The binder covers a patch of a Massilia response regulator where a helix meets neighboring loops, and where leucine and methionine side chains lie among charged ones. All structures here, and all effects on binding, come from computational prediction and not from experiment.

Target sequence: MSDNILLIEDRPLDAELTVHALRRSGIHNPVVHVHDGDEALVLLRGAEAAGTAGQFALILLDVRLPKIDGFGVLKHIRSSPCMQAIPAVVVTSLPVESGRVRASLLGASNYLAKAMDLDEFAILLKISLRPFI

Starting minibinder, 77 residues: SAEESRRFGLNYLRMLRRRQIERARELVAAGQLTPEDRRALEAFFLRLHRKWSRAFGVPPAEAAAVYREFRRQFAAV

Backbone model:
Amino acid sequence: MSDNILLIEDRPLDAELTVHALRRSGIHNPVVHVHDGDEALVLLRGAEAAGTAGQFALILLDVRLPKIDGFGVLKHIRSSPCMQAIPAVVVTSLPVESGRVRASLLGASNYLAKAMDLDEFAILLKISLRPFI
Amino acid sequence: SAEESRRFGLNYLRMLRRRQIERARELVAAGQLTPEDRRALEAFFLRLHRKWSRAFGVPPAEAAAVYREFRRQFAAV
Repeated sequence: MSDNILLIEDRPLDAELTVHALRRSGIHNPVVHVHDGDEALVLLRGAEAAGTAGQFALILLDVRLPKIDGFGVLKHIRSSPCMQAIPAVVVTSLPVESGRVRASLLGASNYLAKAMDLDEFAILLKISLRPFI
Repeated sequence: SAEESRRFGLNYLRMLRRRQIERARELVAAGQLTPEDRRALEAFFLRLHRKWSRAFGVPPAEAAAVYREFRRQFAAV
């Protein structure tokens, strides 16, 4: 049974904020946090090889990541037979239309702006993630 | 706990500072930051800073230090 949220976010404070916003929104799934695109791909390939990719109910990723960016990670997820159906939502502090279009073309399940107000961010996550968890 | 709330609140105020300075820098790079916009960006930060320092019980001295550093960084934008 899928229960884990994979959070791919390079800034520790942004990750902490996202987890708090998830909890404020009523989402209590365990969070596995990785800090860059390389770490994300190592973890995902390991889960693929071990047959444990089904552990992830949802992937939250920032596209601005060191090393391999979030678009590269998204492309990998969508090209993998065992992971291609996992909901993958982009969450970014600097939303631009070209990034939204690119995320959509690469198969993102949604593209969300990180709200600066914690109450607003929690509401955004509640509404936006409900279809997937 | 009250201690956990204060620690998270302080980290959150620091994140708000970082993001607001990043927004200001992006606007400058785009040639789009007027004096009116500067006042609006500072006012927005102050509103959230006051709201969330109170909500999380951030000690006044620590909250003030975050705001002073915001003012310093924002002036350099």

From the binder's first helix, F8, Y12 and M15 gather around target L17, while R18 and R19 form salt bridges with target D14. From its second helix, W52 and F56 rest on target L118. Both helices touch target M116. Each mutant is made from and compared with the baseline, the best design so far, beginning with this one.

The N11R+Y12N+R23W mutation severely compromises predicted affinity for the target. In the baseline, binder N11 hydrogen-bonds to target E16, binder Y12 lies against target L17 and L118 while hydrogen-bonding to the backbone, and binder R23 touches target M116. The mutant cannot be placed reliably. Losing the tyrosine is a plausible cause, but the three edits cannot be separated.

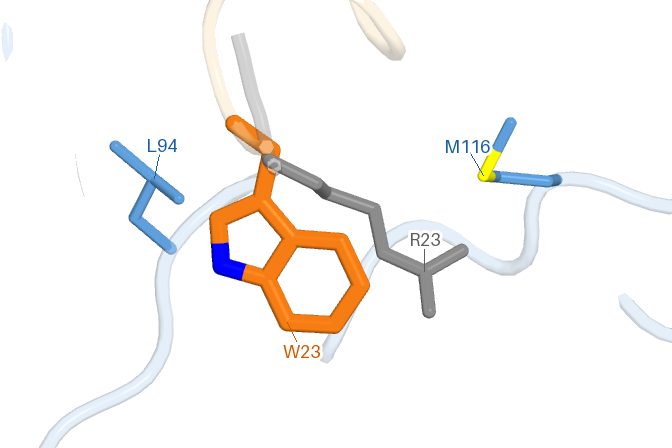
R23W, laid onto the baseline pose near target L94 and M116, with the old side chain in gray, the new one in orange and target residues in blue. The close-ups each come from a single predicted structure, whose polar contacts are dashed; the discussion ignores those that don't recur across predictions.

The R19V mutant is expected to bind less tightly than the baseline. The arginine reaches from the first helix to pair with target D14 and lean on target K114 and M116. Valine keeps only the M116 contact. The lost reach and salt bridge seem to outweigh any relief of repulsion with K114.

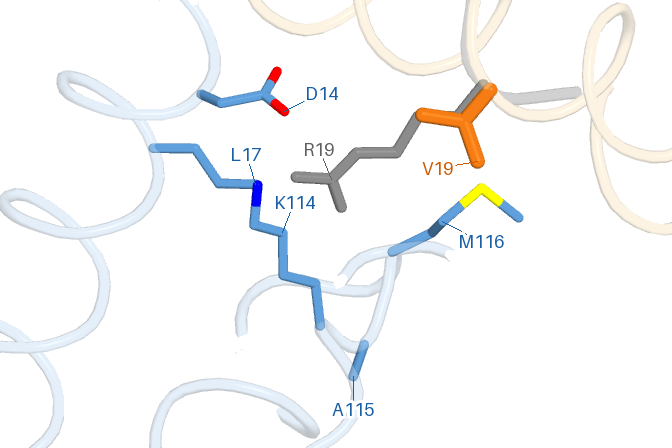
R19V beside target D14, K114 and M116.

Under R14L+M15W+R50G, the modelled interface becomes much stronger. Binder M15 meets only target L17, whereas the broad tryptophan ring covers target L13, D14, L17 and M116. Binder position 14 only grazes target L13 before and after, and position 50 makes no lasting contact, so the tryptophan is the likeliest contributor. Nearby, binder F8 gains target L118 as binder Y12 loses its hydrogen bond to that residue's backbone. Binder R19 trades its salt bridge for a hydrogen bond to the target S93 backbone and moves away from the charge of target K114. This mutant becomes the baseline.

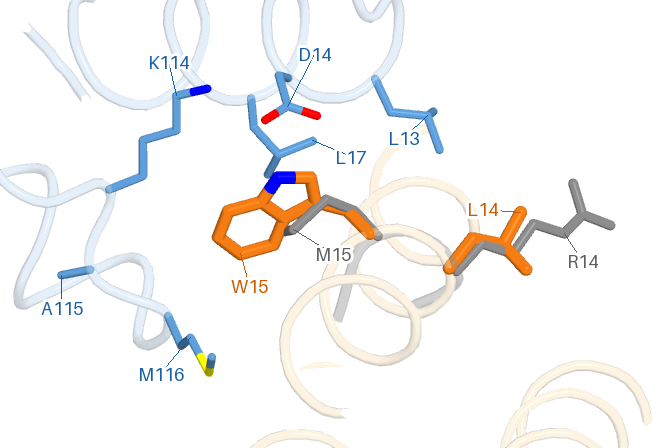
M15W and R14L with target L13, D14, L17 and M116.

For Y12Q+R19V+E26Q, the computed result is a large loss of binding relative to the baseline. The edits remove the ring lying on target L17 and L118, the arginine bonded to the backbone of target S93 and K114, and a charge beside target L94. No dependable pose emerges. R19V is unfavorable alone in the starting design, but its share here is unknown.

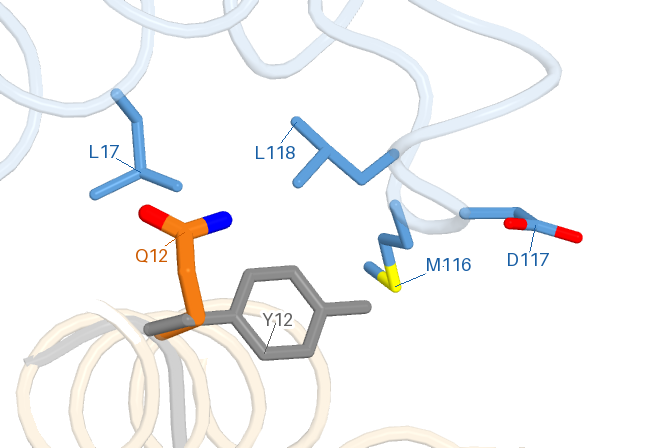
Y12Q, laid onto the baseline pose near target L17, M116 and L118.

The E26G+F44L+W52Y mutation sharply lowers predicted affinity. The binder settles in a different pose, with position 26 leaving target L94 and position 44 moving from target M116 to D119, E120 and I123. Binder W52 spans target R24, L118 and D119 and hydrogen-bonds to target D117, which the tyrosine merely brushes. Smaller side chains may leave the second helix too little surface to hold its place.

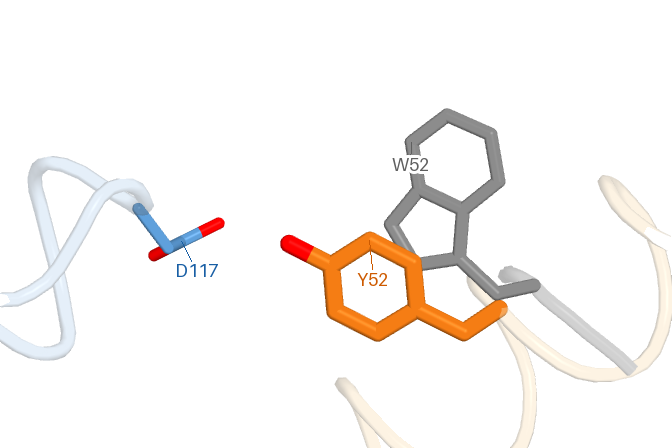
W52Y near target D117, with the old binder laid onto the new pose.

The F8E+W15Y+W52Y mutant is predicted to bind less tightly than the baseline. Glutamate gives up the phenylalanine's packing against target E16, L17, H20 and L118 and brings a negative charge near E16. Binder Y15 keeps target D14 and L17 but misses L13 and M116. Binder Y52 hydrogen-bonds to target D117 and D119 but loses target R24. The added polar bonds apparently do not repay the lost packing.

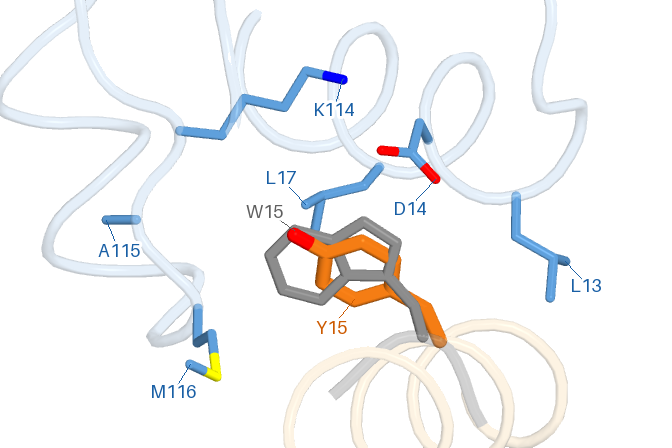
W15Y with target L13, D14, L17 and M116.

Under F8I+L16Y+Q20R, the predicted interface becomes far weaker. The edits replace the flat ring beside target L17 and H20 with a branched side chain and put larger residues next to target M116. Poorer fit and crowding are both possible, though the pose is too uncertain to show either.

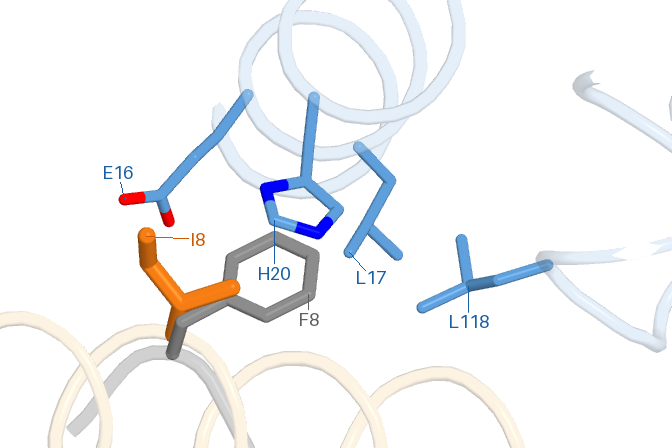
F8I with target E16, L17, H20 and L118.

For D37E, the computed result is a gain in binding over the baseline. Neither side chain at this second-helix position keeps contact with the target, so contacts do not explain the gain. Glutamate generally suits a helix better than aspartate and may steady the binder. The edit is carried forward.

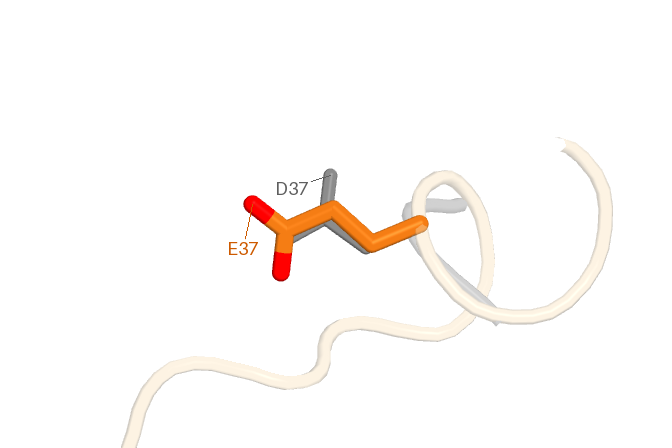
D37E, with no target residue close enough to draw.

The Q32R+L33A+L46R mutation boosts predicted affinity. Binder positions 32 and 33 sit in the connecting loop and 46 in the second helix, none in steady contact with the target. Binder Q20 now rests against target M116, which suggests an indirect adjustment that cannot be assigned to any one edit. All three join the baseline.

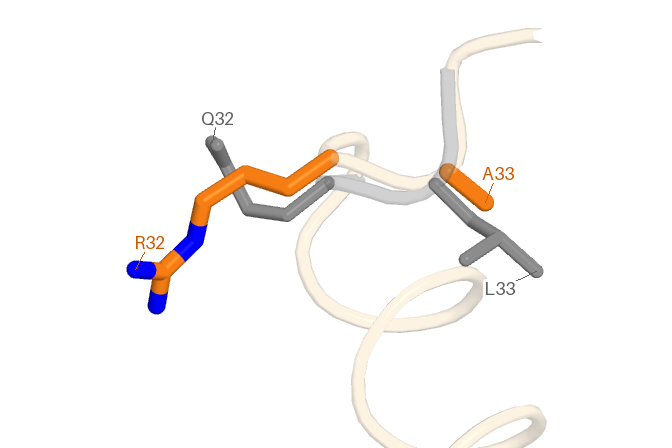
Q32R and L33A, with no target residue close enough to draw.

The N11E+W15Y+G50R mutant is expected to bind far less tightly than the baseline. Binder N11 hydrogen-bonds to target E16, and glutamate loses that bond, perhaps through charge repulsion. Binder Y15 keeps target L13 and L17 but lacks the tryptophan's contact with target M116 and the hydrogen bond it makes to target D14 in this baseline. Binder position 50 stays out of contact, so the first two edits are the likelier causes.

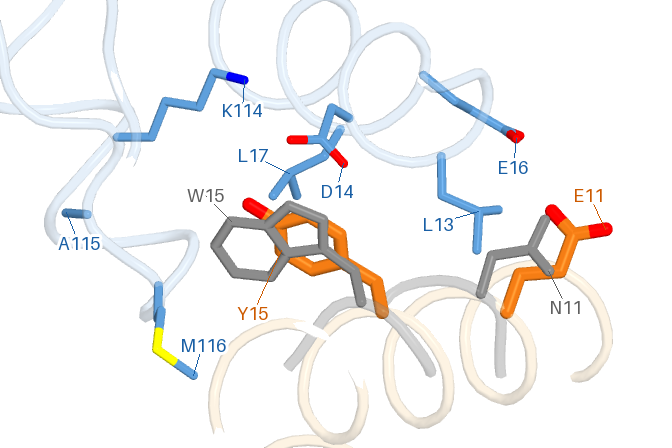
W15Y and N11E with target L13, D14, E16, L17 and M116.

Under A30S, the modelled interface becomes neither clearly stronger nor weaker. Neither residue at this site late in the first helix engages the target, so the added hydroxyl seems to matter little. The baseline keeps alanine.

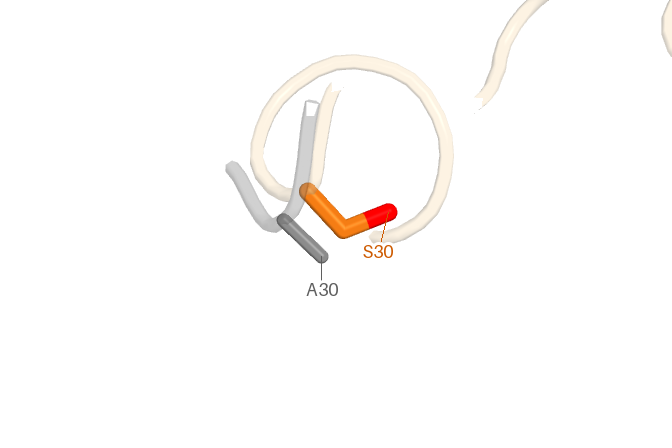
A30S, with no target residue close enough to draw.

For F8S, the result is a large loss of predicted binding. Binder F8 fits among target E16, L17, H20 and L118, and serine holds none of them. The pose shifts, and binder R19 loses its hydrogen bond to the target K114 backbone. This lone edit suggests that the ring anchors the first helix, although the earlier mutant containing F8E suffers less.

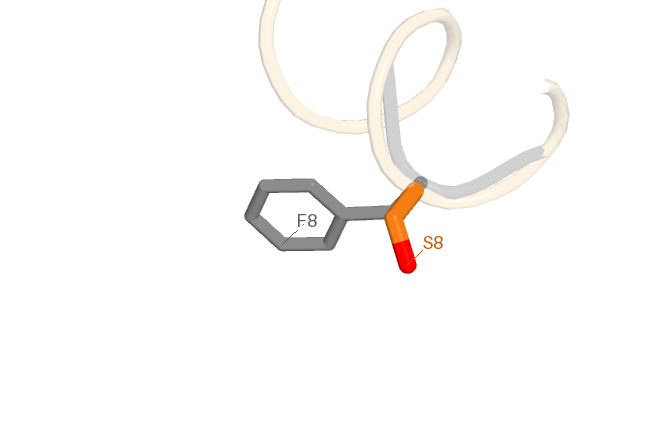
F8S, with the old binder laid onto the new pose and no target residue close enough to draw.

The E22D mutation leaves predicted affinity about the same. Binder E22 forms a salt bridge with target R11, which the shorter aspartate does not maintain. The pairing appears to add little, as is common when water competes for both charges. The baseline keeps glutamate.

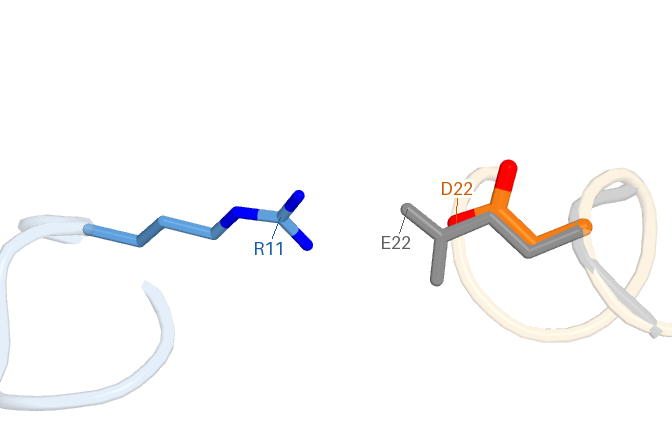
E22D beside target R11.

The R18K+R19L+R23P mutant is predicted to bind far less tightly than the baseline. Binder R18 pairs with target D14, binder R19 bonds to the backbone of target S93 and K114, and binder R23 touches target M116. The mutant has no reliable placement. Leucine cannot make those side-chain hydrogen bonds and proline tends to break a helix, so either could contribute.

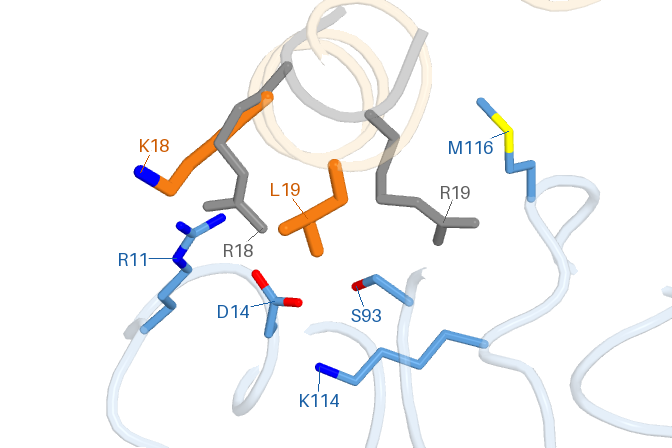
R19L and R18K, laid onto the baseline pose near target R11, D14, S93, K114 and M116.

Under W15M, the computed interface becomes weaker. Restoring methionine leaves only the contact with target L17, giving up target L13, M116 and the hydrogen bond to D14. Binder F8 also loses target L118, binder R19 its bond to target S93, and binder F56 its contact with target H20. This reversal isolates a benefit of tryptophan, which seems to help seat other binder residues as well as cover the target itself.

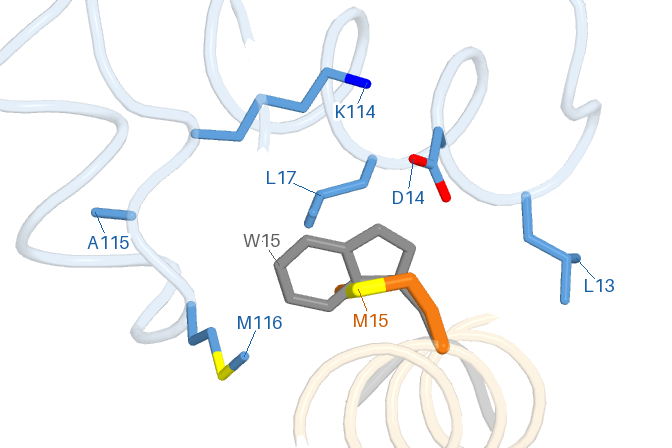
W15M with target L13, D14, L17 and M116.

For F44W+L48R+W52K, the modelled result is a large loss of binding. In the baseline, these second-helix residues form a nonpolar face over target M116 through D119. The mutant yields no trustworthy pose. Positive charges might seem suited to target D117 and D119, but they probably replace that packing poorly, and added bulk at binder position 44 may also interfere.

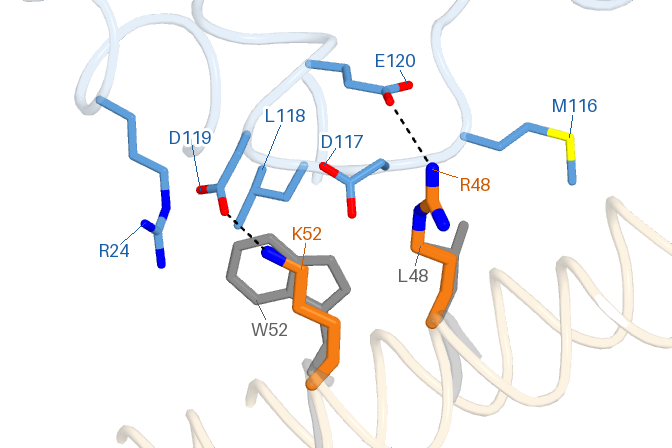
W52K and L48R with target R24, M116, D117, L118 and D119.

The W15S+F44V+W52Y mutation greatly reduces predicted affinity. The binder adopts another pose, in which its S15 and Y52 have no lasting contact and its V44 meets target D119 and E120 instead of M116. Shrinking aromatic residues on both helices at once likely removes the fit that sets the binder's orientation.

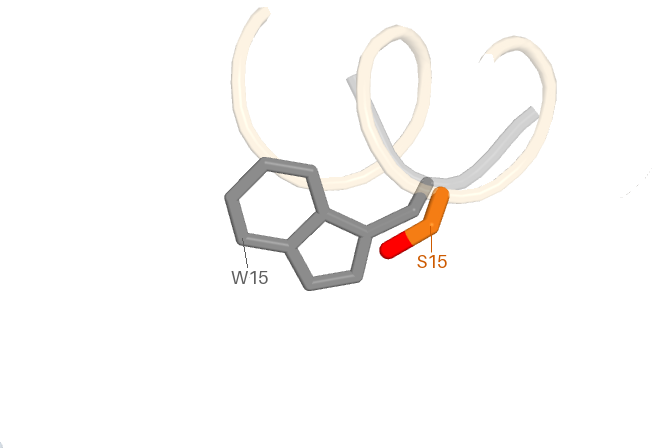
W15S, with the old binder laid onto the new pose and no target residue close enough to draw.

The F8N+R19N+L48H mutant is expected to bind far less tightly than the baseline. Polar residues replace the ring beside target L17 and the leucine on target M116 and D117, while asparagine is probably too short to reach the backbone of target S93 and K114. The placement is uncertain, but the loss agrees with the single edits at binder positions 8 and 19.

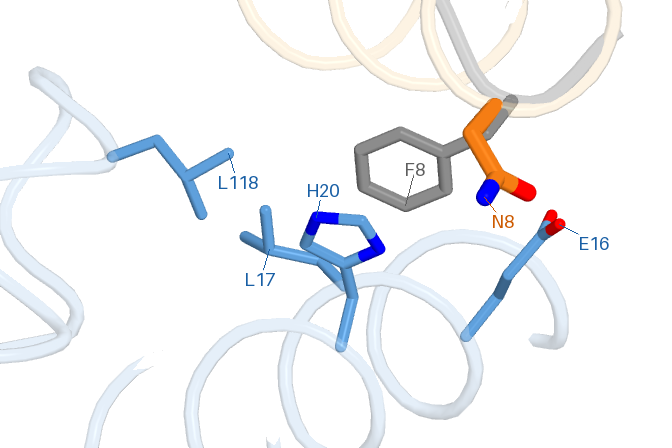
F8N, laid onto the baseline pose near target E16, L17, H20 and L118.

The best design carries R14L+M15W+Q32R+L33A+D37E+L46R+R50G. It is predicted to bind far better than the starting design, and its interface is modelled with confidence.

Final sequence: SAEESRRFGLNYLLWLRRRQIERARELVAAGRATPEERRALEAFFRRLHGKWSRAFGVPPAEAAAVYREFRRQFAAV

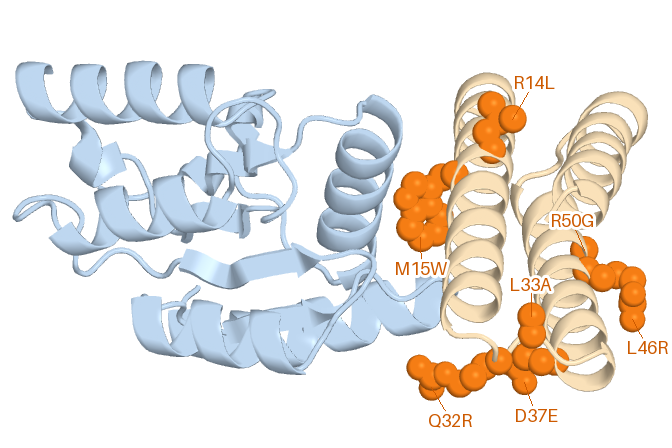
The whole final complex, with the target in pale blue, the binder in pale orange and side chains that differ from the start as orange spheres.

The predictions favor a binder that covers target L13, L17, M116 and L118 with large, mostly aromatic side chains. The clearest evidence, from single edits, lies on the binder's first helix: phenylalanine at 8 to fit against target L17, H20 and L118, tryptophan at 15 to span target L13 and M116 and hydrogen-bond to D14, and arginine at 19 to reach the backbone of the target's loops. Combined edits lend less direct support to keeping binder N11, Y12 and W52, which pair packing with hydrogen bonds, and nonpolar binder L16, F44 and L48 around target M116.

Away from the interface, the predictions favor binder E37 and the combination of R32, A33 and R46, for reasons the contacts leave open, and are indifferent to the salt bridge from binder E22. They disfavor mutants that shrink the aromatic anchors, shorten binder R19, put charge on the nonpolar face or introduce proline into the first helix, though the last two are seen only alongside other edits.